Mutational analysis of a minibinder against a HicA family toxin

The target is an archaeal addiction module toxin of the HicA family.

Target sequence: MSRLTLISGKNLCGILEGIGFKKVHQRGSHIRYEHPDGRKTVVPVHGNEQIGRGLLREILKQIELSREDYERLRCSK

Starting binder sequence: MSPKAKAFLERMKKAAARVAEEPDIEGGPSKAGRFDEAVASLGSEPMQLVADDDELFDHFVDLSESLNQ

Predicted structure:
């Protein structure tokens, strides 16, 4: 399995909002997102720092976004 | 907070303590970012609990922010 291309928290927030997630809470550098269908996740935004690969994998699981769709959305933004 | 969430909080506190003792990495991930990644390595269940449990989320963020010095 190939490695995921990393992304900043800031850019990941853009993807989430583009696919219908809404910011429901923020505490410090962490933002909680929810989709109307009940999916939830948390995104850290540490300036322009990229999210670690492990955390990125967990976020993609929680938002049920395939690697293929993630890569497509990442490249379109 | 459930007993499971309390157990994960204790693991997160240990991870934060380990990261706090590490040197800063110029040009690399922040200590807060390294802590967030360490928590993700605990598995999918802790990350789902952080997304679902307001109290656990607050503790998780407070630990991460304490490293952002």

Structures and binding effects alike are computed with a model rather than measured.

1. Glu65Asp, applied to the starting binder, yields a design predicted to bind about as well as its parent. In helix 4, Glu65 hydrogen-bonds to the backbone and side chain of target Ser29. Aspartate keeps these bonds, so the shorter side chain apparently brings its carboxylate close enough. The starting binder remains the parent.

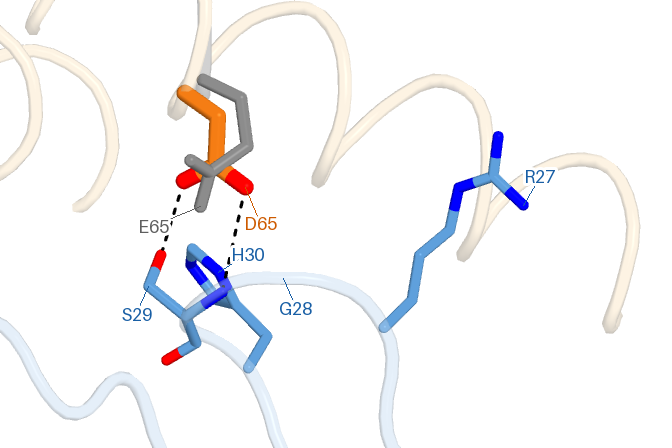
Glu65Asp beside target Arg27, Gly28, Ser29 and His30, with the old side chain gray, the new one orange and target residues blue. These views use one predicted model apiece and draw its polar contacts as dashes; the text follows the consensus of the predictions, so the two can differ.

2. In the modelled complex, Asp54Val is an affinity-enhancing mutation. Asp54, in helix 4, forms a salt bridge with target Arg32, whereas valine rests against both Arg32 and target His25. Binder Asp58 also gains a hydrogen bond to His25, while binder Phe57 loses contact with target Arg27. Engaging His25 seems to be worth more than the charge pair. This design becomes the parent.

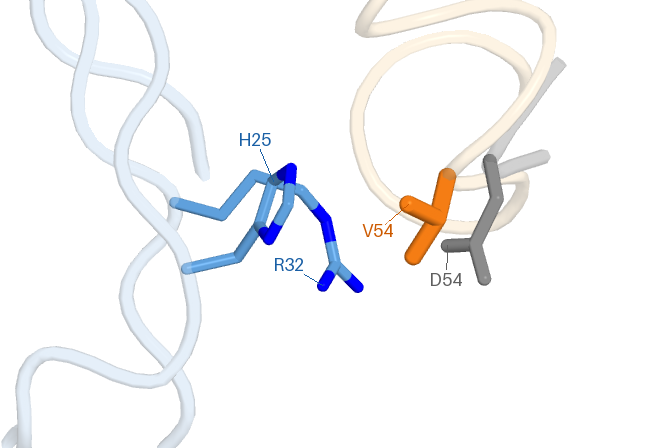
Asp54Val with target His25 and Arg32.

3. Next to the parent, the Val54Glu variant is predicted to bind about equally well. Glutamate gives up target Arg32 but lies against target His25 and hydrogen-bonds to it. Valine and glutamate both reach this histidine, which suggests that the contact matters more than hydrophobicity itself. Val54 stays.

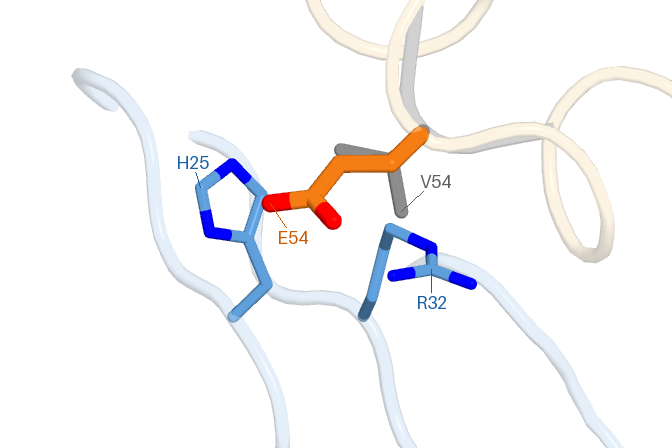
Val54Glu with target His25 and Arg32.

4. The computed affinity of the variant combining Val50Ile and Glu65Asp comes out ahead of the parent's. Asp65 preserves the bonds to target Ser29, and Ile50 in helix 3, like valine before it, only grazes target Arg32 and Val42. Since Glu65Asp alone is neutral in design 1, the larger isoleucine is the likelier cause, although the contacts do not explain the gain. Both mutations are carried forward.

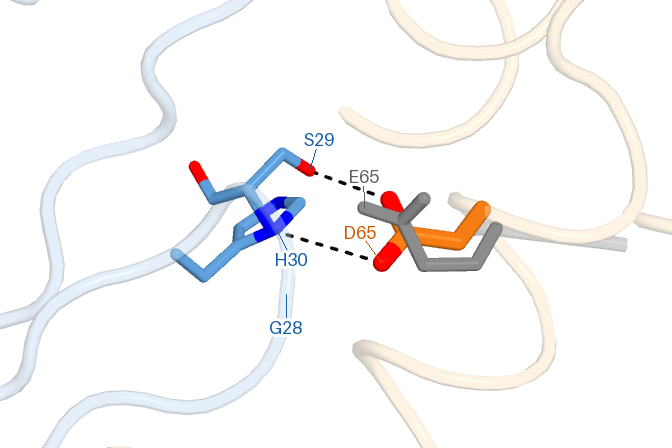
Glu65Asp with target Gly28, Ser29 and His30.

5. The prediction for Ser30Arg points to little change in affinity. This binder loop residue trades its backbone and side-chain hydrogen bonds with target Glu49 for a salt bridge to the same residue. Among other shifts, binder Asp36 loses its hydrogen bond to target His46. Gains and losses may cancel, and Ser30 is retained.

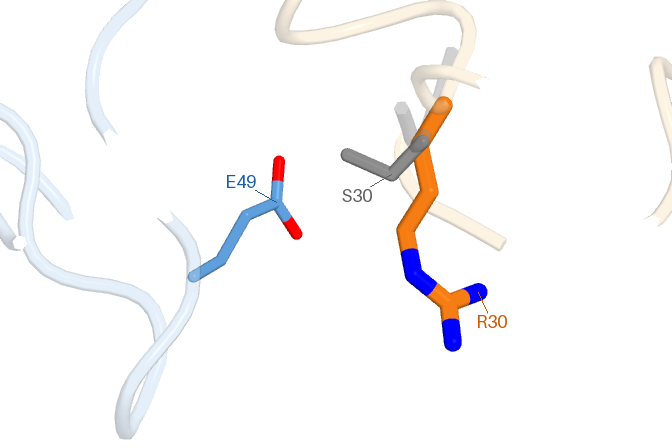
Ser30Arg with target Glu49.

6. Phe57Leu, applied to the parent, is predicted to yield a looser binder. From helix 4, the phenyl ring spreads across His25, His30, Ile31, Arg32 and Val42 on the target's strands. Leucine reaches only Arg32 and Val42, and binder Met47 and Ala51 lose some packing too. Reduced coverage may contribute, though it need not be the whole explanation. Phe57 stays.

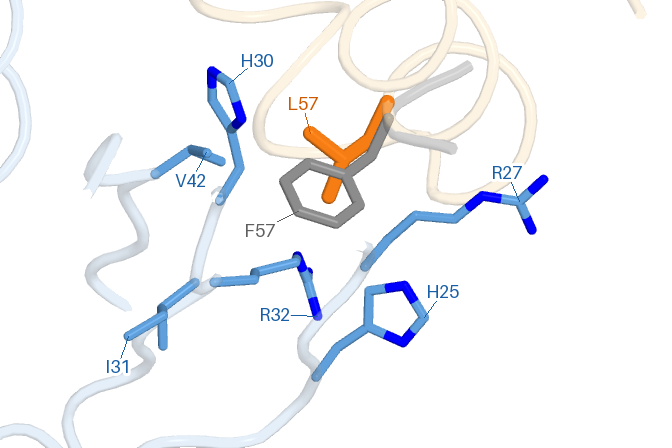
Phe57Leu with target His25, Arg27, His30, Ile31, Arg32 and Val42.

7. In the modelled complex, Ala32Gln is an affinity-reducing mutation. Alanine in helix 2 makes marginal contact with target His46, and glutamine packs against it more fully. Binder Asp36 and Glu37 add contacts as well, but binder Asp65 loses its hydrogen bonds to target Ser29. The longer side chain may shift the binder at the expense of that anchor. The parent is kept.

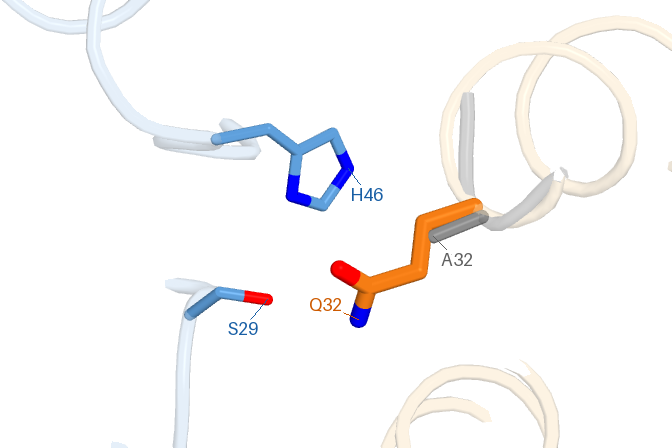
Ala32Gln with target Ser29 and His46.

8. Next to the parent, the variant with Gln48Leu and Phe57Tyr is predicted to bind worse. Binder position 48 remains at the fringe of the interface, near target Gln62. Tyr57 adds hydrogen bonds to the backbone of target Arg27 and His30, but binder Val54 loses its packing and binder Asp58 its bond to target His25. Accommodating the hydroxyl may cost more than it returns, though neither mutation is isolated. Both are dropped.

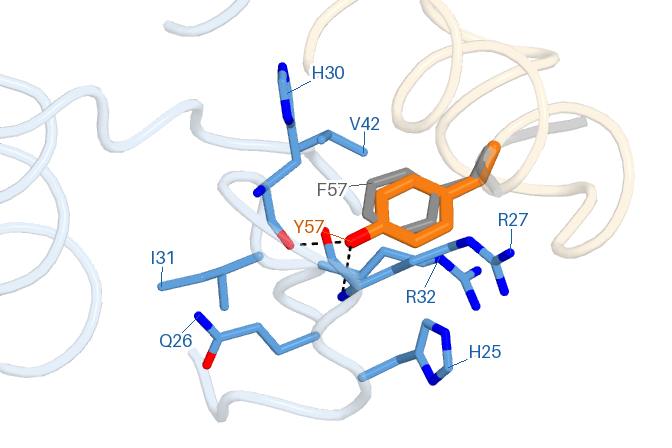
Phe57Tyr among target residues including His25, Arg27, His30 and Arg32.

9. The computed affinity of the variant combining Ala40Leu and Ser64Ala comes out about even with the parent's. Ala40 in helix 2 touches target Leu55, and leucine extends to target Gly54 and Glu58, while binder Ser44 loses its hydrogen bonds to target Glu58 and Lys61. Binder position 64 only brushes target His30 with either side chain. New packing may offset the lost bonds, and the parent is unchanged.

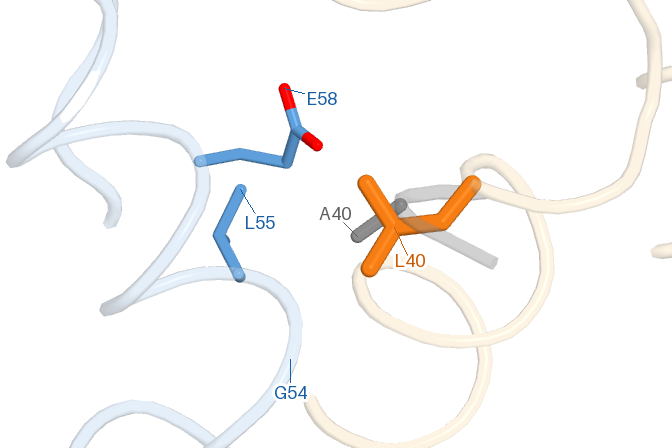
Ala40Leu with target Gly54, Leu55 and Glu58.

10. The prediction for Gln48Asn with Phe60Ser points to a large loss of affinity. In the parent, Gln48 is peripheral and Phe60, in helix 4, lies against target His30. The variant cannot be placed reliably on the target, so its contacts are unknown. Replacing a large nonpolar ring with a small polar group is a plausible cause, but the two effects cannot be separated. Neither mutation is kept.

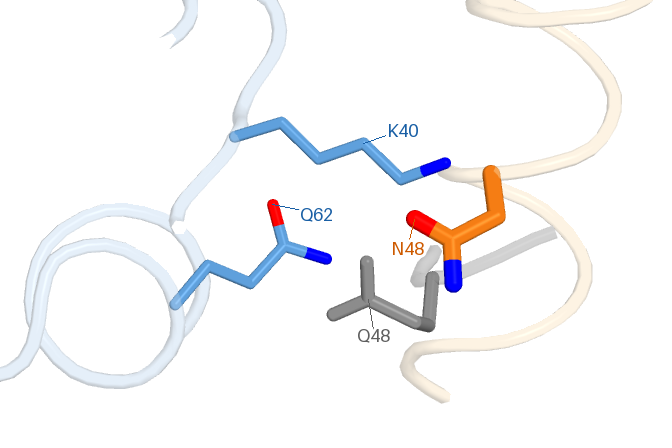
Gln48Asn with target Lys40 and Gln62.

11. Asp52Glu, applied to the parent, yields a binder of similar predicted affinity. Asp52, at the end of helix 3, forms a salt bridge with target Lys40, whereas glutamate only skims Lys40 and target Arg32. The bridge therefore appears to contribute little, as is common for charge pairs that compete with water. Asp52 stays.

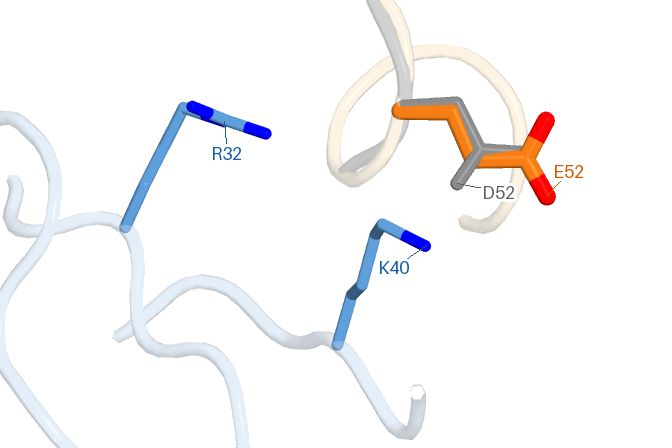
Asp52Glu with target Arg32 and Lys40.

12. In the modelled complex, Val61Ala is an affinity-enhancing mutation. Alanine in helix 4 keeps valine's contacts with target Arg27 and His30. Elsewhere, binder Ala32, Asp36 and Ile50 gain packing against target His46, Pro44 and Val42, respectively. The smaller side chain may let the whole binder settle closer. This design becomes the parent.

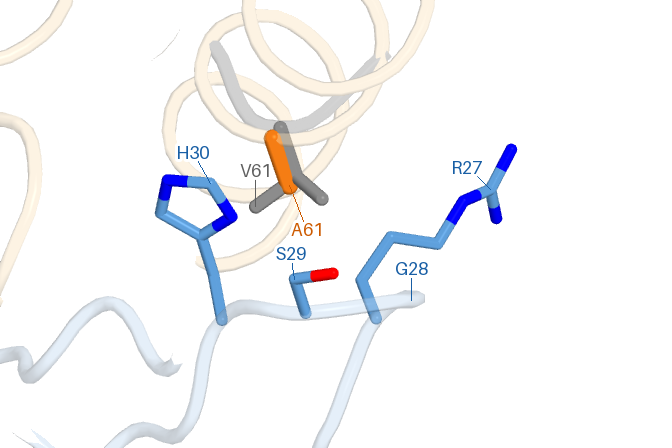
Val61Ala with target Arg27, Gly28, Ser29 and His30.

13. Next to the new parent, the Phe57Gln variant is predicted to bind about equally well. Of the ring's broad contacts, glutamine keeps only target Arg32 and Val42, much as leucine does in design 6, but it also hydrogen-bonds to Arg32. That bond may compensate for the lost packing, although the parents of the two designs also differ. Phe57 is retained.

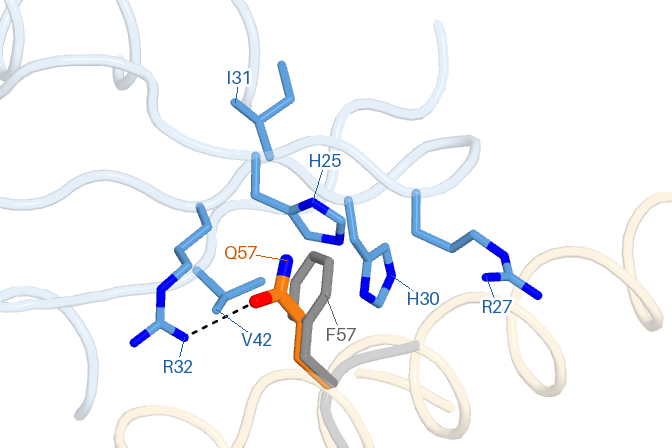
Phe57Gln with target His25, Arg27, His30, Ile31, Arg32 and Val42.

14. The computed affinity of the variant combining Glu37Ser and Gly43Ala comes out behind the parent's. Glu37 in helix 2 hydrogen-bonds to the backbone of target Gly54 and Leu55, near the start of a helix, where free amide groups suit a carboxylate. Serine scarcely reaches this site, and Ala43 in the binder's loop makes no stable contact. Loss of the helix cap is the likelier cause, though it is not tested alone. The parent is kept.

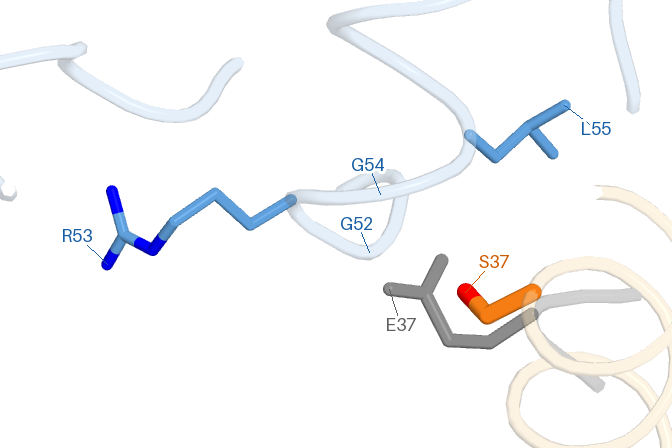
Glu37Ser with target Gly52, Arg53, Gly54 and Leu55.

15. The prediction for Gly33Asn with Asp53Ser points to little change in affinity. Where glycine in helix 2 hardly meets the target, Asn33 lies against target Glu49 and hydrogen-bonds to the backbone of target Gln50. Binder loop position 53 has no lasting contact in either form. Binder Ser64 loses the hydrogen bond it makes to target His30 in the parent, perhaps offsetting the gain. Neither mutation is adopted.

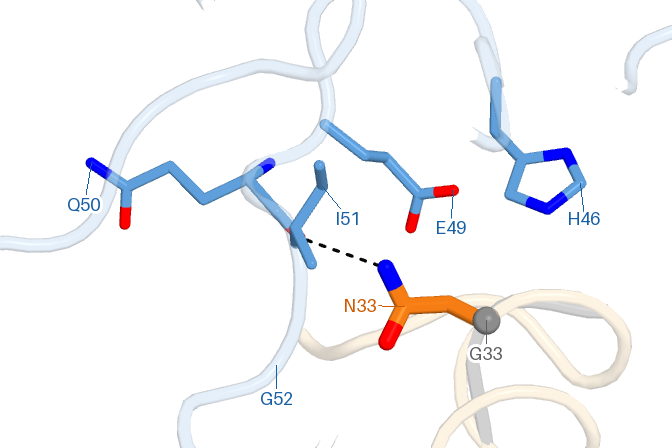
Gly33Asn with target His46, Glu49, Gln50, Ile51 and Gly52.

16. Ser64Asn, applied to the parent, is predicted to yield a far looser binder. Asparagine in helix 4 presses against target His30 in place of serine's hydrogen bond, and neighbouring binder Asp65 loses its bonds to target Ser29. Since design 15 tolerates losing the serine's bond, the added bulk and the disturbed Ser29 anchor are the more likely causes. Ser64 stays.

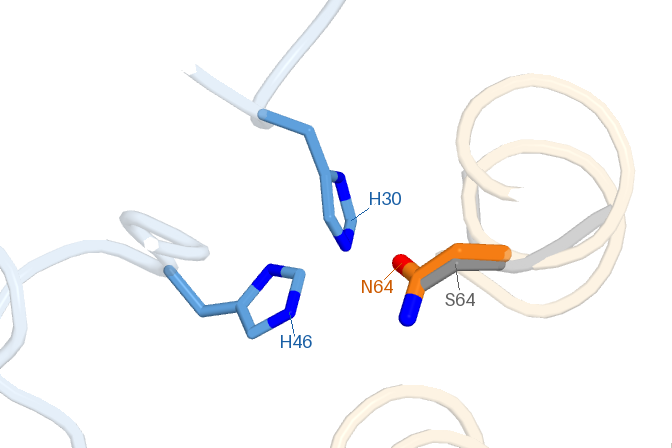
Ser64Asn with target His30 and His46.

17. In the modelled complex, Ala32Val together with Phe60Asn reduces affinity. Valine maintains alanine's contact with target His46, but Asn60 largely gives up the ring's packing against target His30. Binder Ser30, Val54 and Ser64 also lose contacts. Extra bulk at position 32, lost nonpolar surface at position 60, or both could be responsible. The parent is kept.

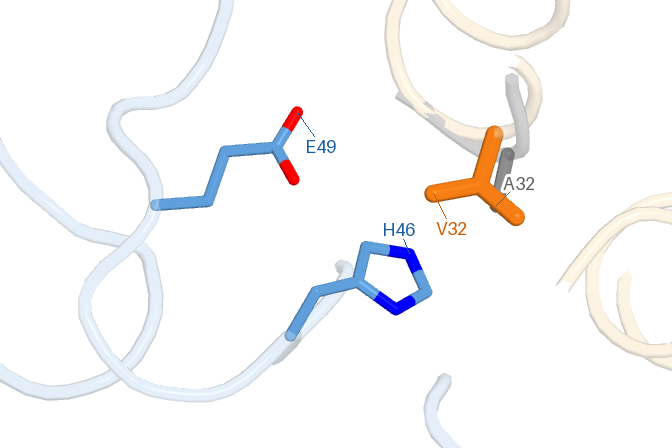
Ala32Val with target His46 and Glu49.

18. Next to the parent, the Phe60Leu variant is predicted to bind about equally well. Leucine makes only slight contact with target His30, so close packing by the ring seems dispensable. Taken with designs 10 and 17, this suggests that binder position 60 needs nonpolar character more than aromaticity. Phe60 is retained.

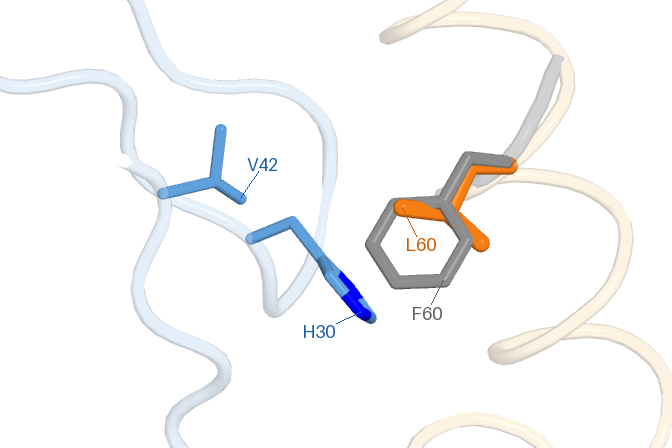
Phe60Leu with target His30 and Val42.

The best binder overall is design 12, which carries Val50Ile, Asp54Val, Val61Ala and Glu65Asp. It is predicted to bind far better than the starting binder, and its interface is modelled with confidence.

Final binder sequence: MSPKAKAFLERMKKAAARVAEEPDIEGGPSKAGRFDEAVASLGSEPMQLIADDVELFDHFADLSDSLNQ

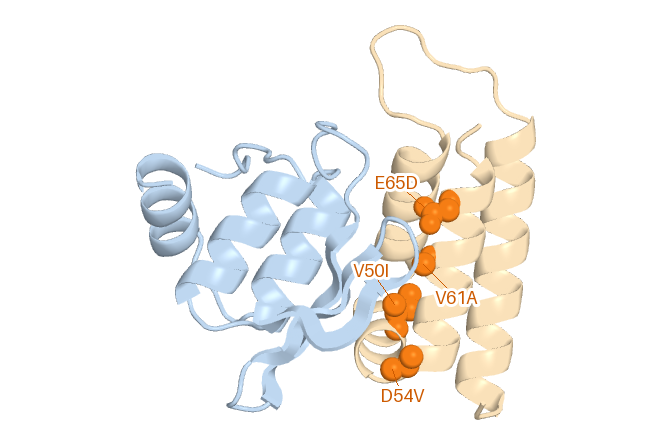
The whole final complex, with the target pale blue, the binder pale orange and the side chains that differ from the start as orange spheres.

Against this target, the predictions favor a binder helix that lies closely along the strands bearing His25, Arg27, His30 and Arg32. On the binder, they favor valine or glutamate at 54 to reach target His25, phenylalanine or glutamine at 57, alanine at 61, and probably a sizeable nonpolar residue at 60 and isoleucine at 50. Acidic side chains supply the polar anchors: Glu37 caps a target helix, Asp58 and Asp62 pair with target Arg27, and aspartate or glutamate at 65 bonds to target Ser29.

The predictions disfavor leucine at binder position 57, as well as glutamine at 32 and especially asparagine at 64, two enlargements that come with loss of the bonds to target Ser29. Tyrosine at 57, serine at 37 and small polar residues at 60 are also suspect, though only on the evidence of paired mutations. A new local contact appears to be worth little when it displaces interactions elsewhere in the interface.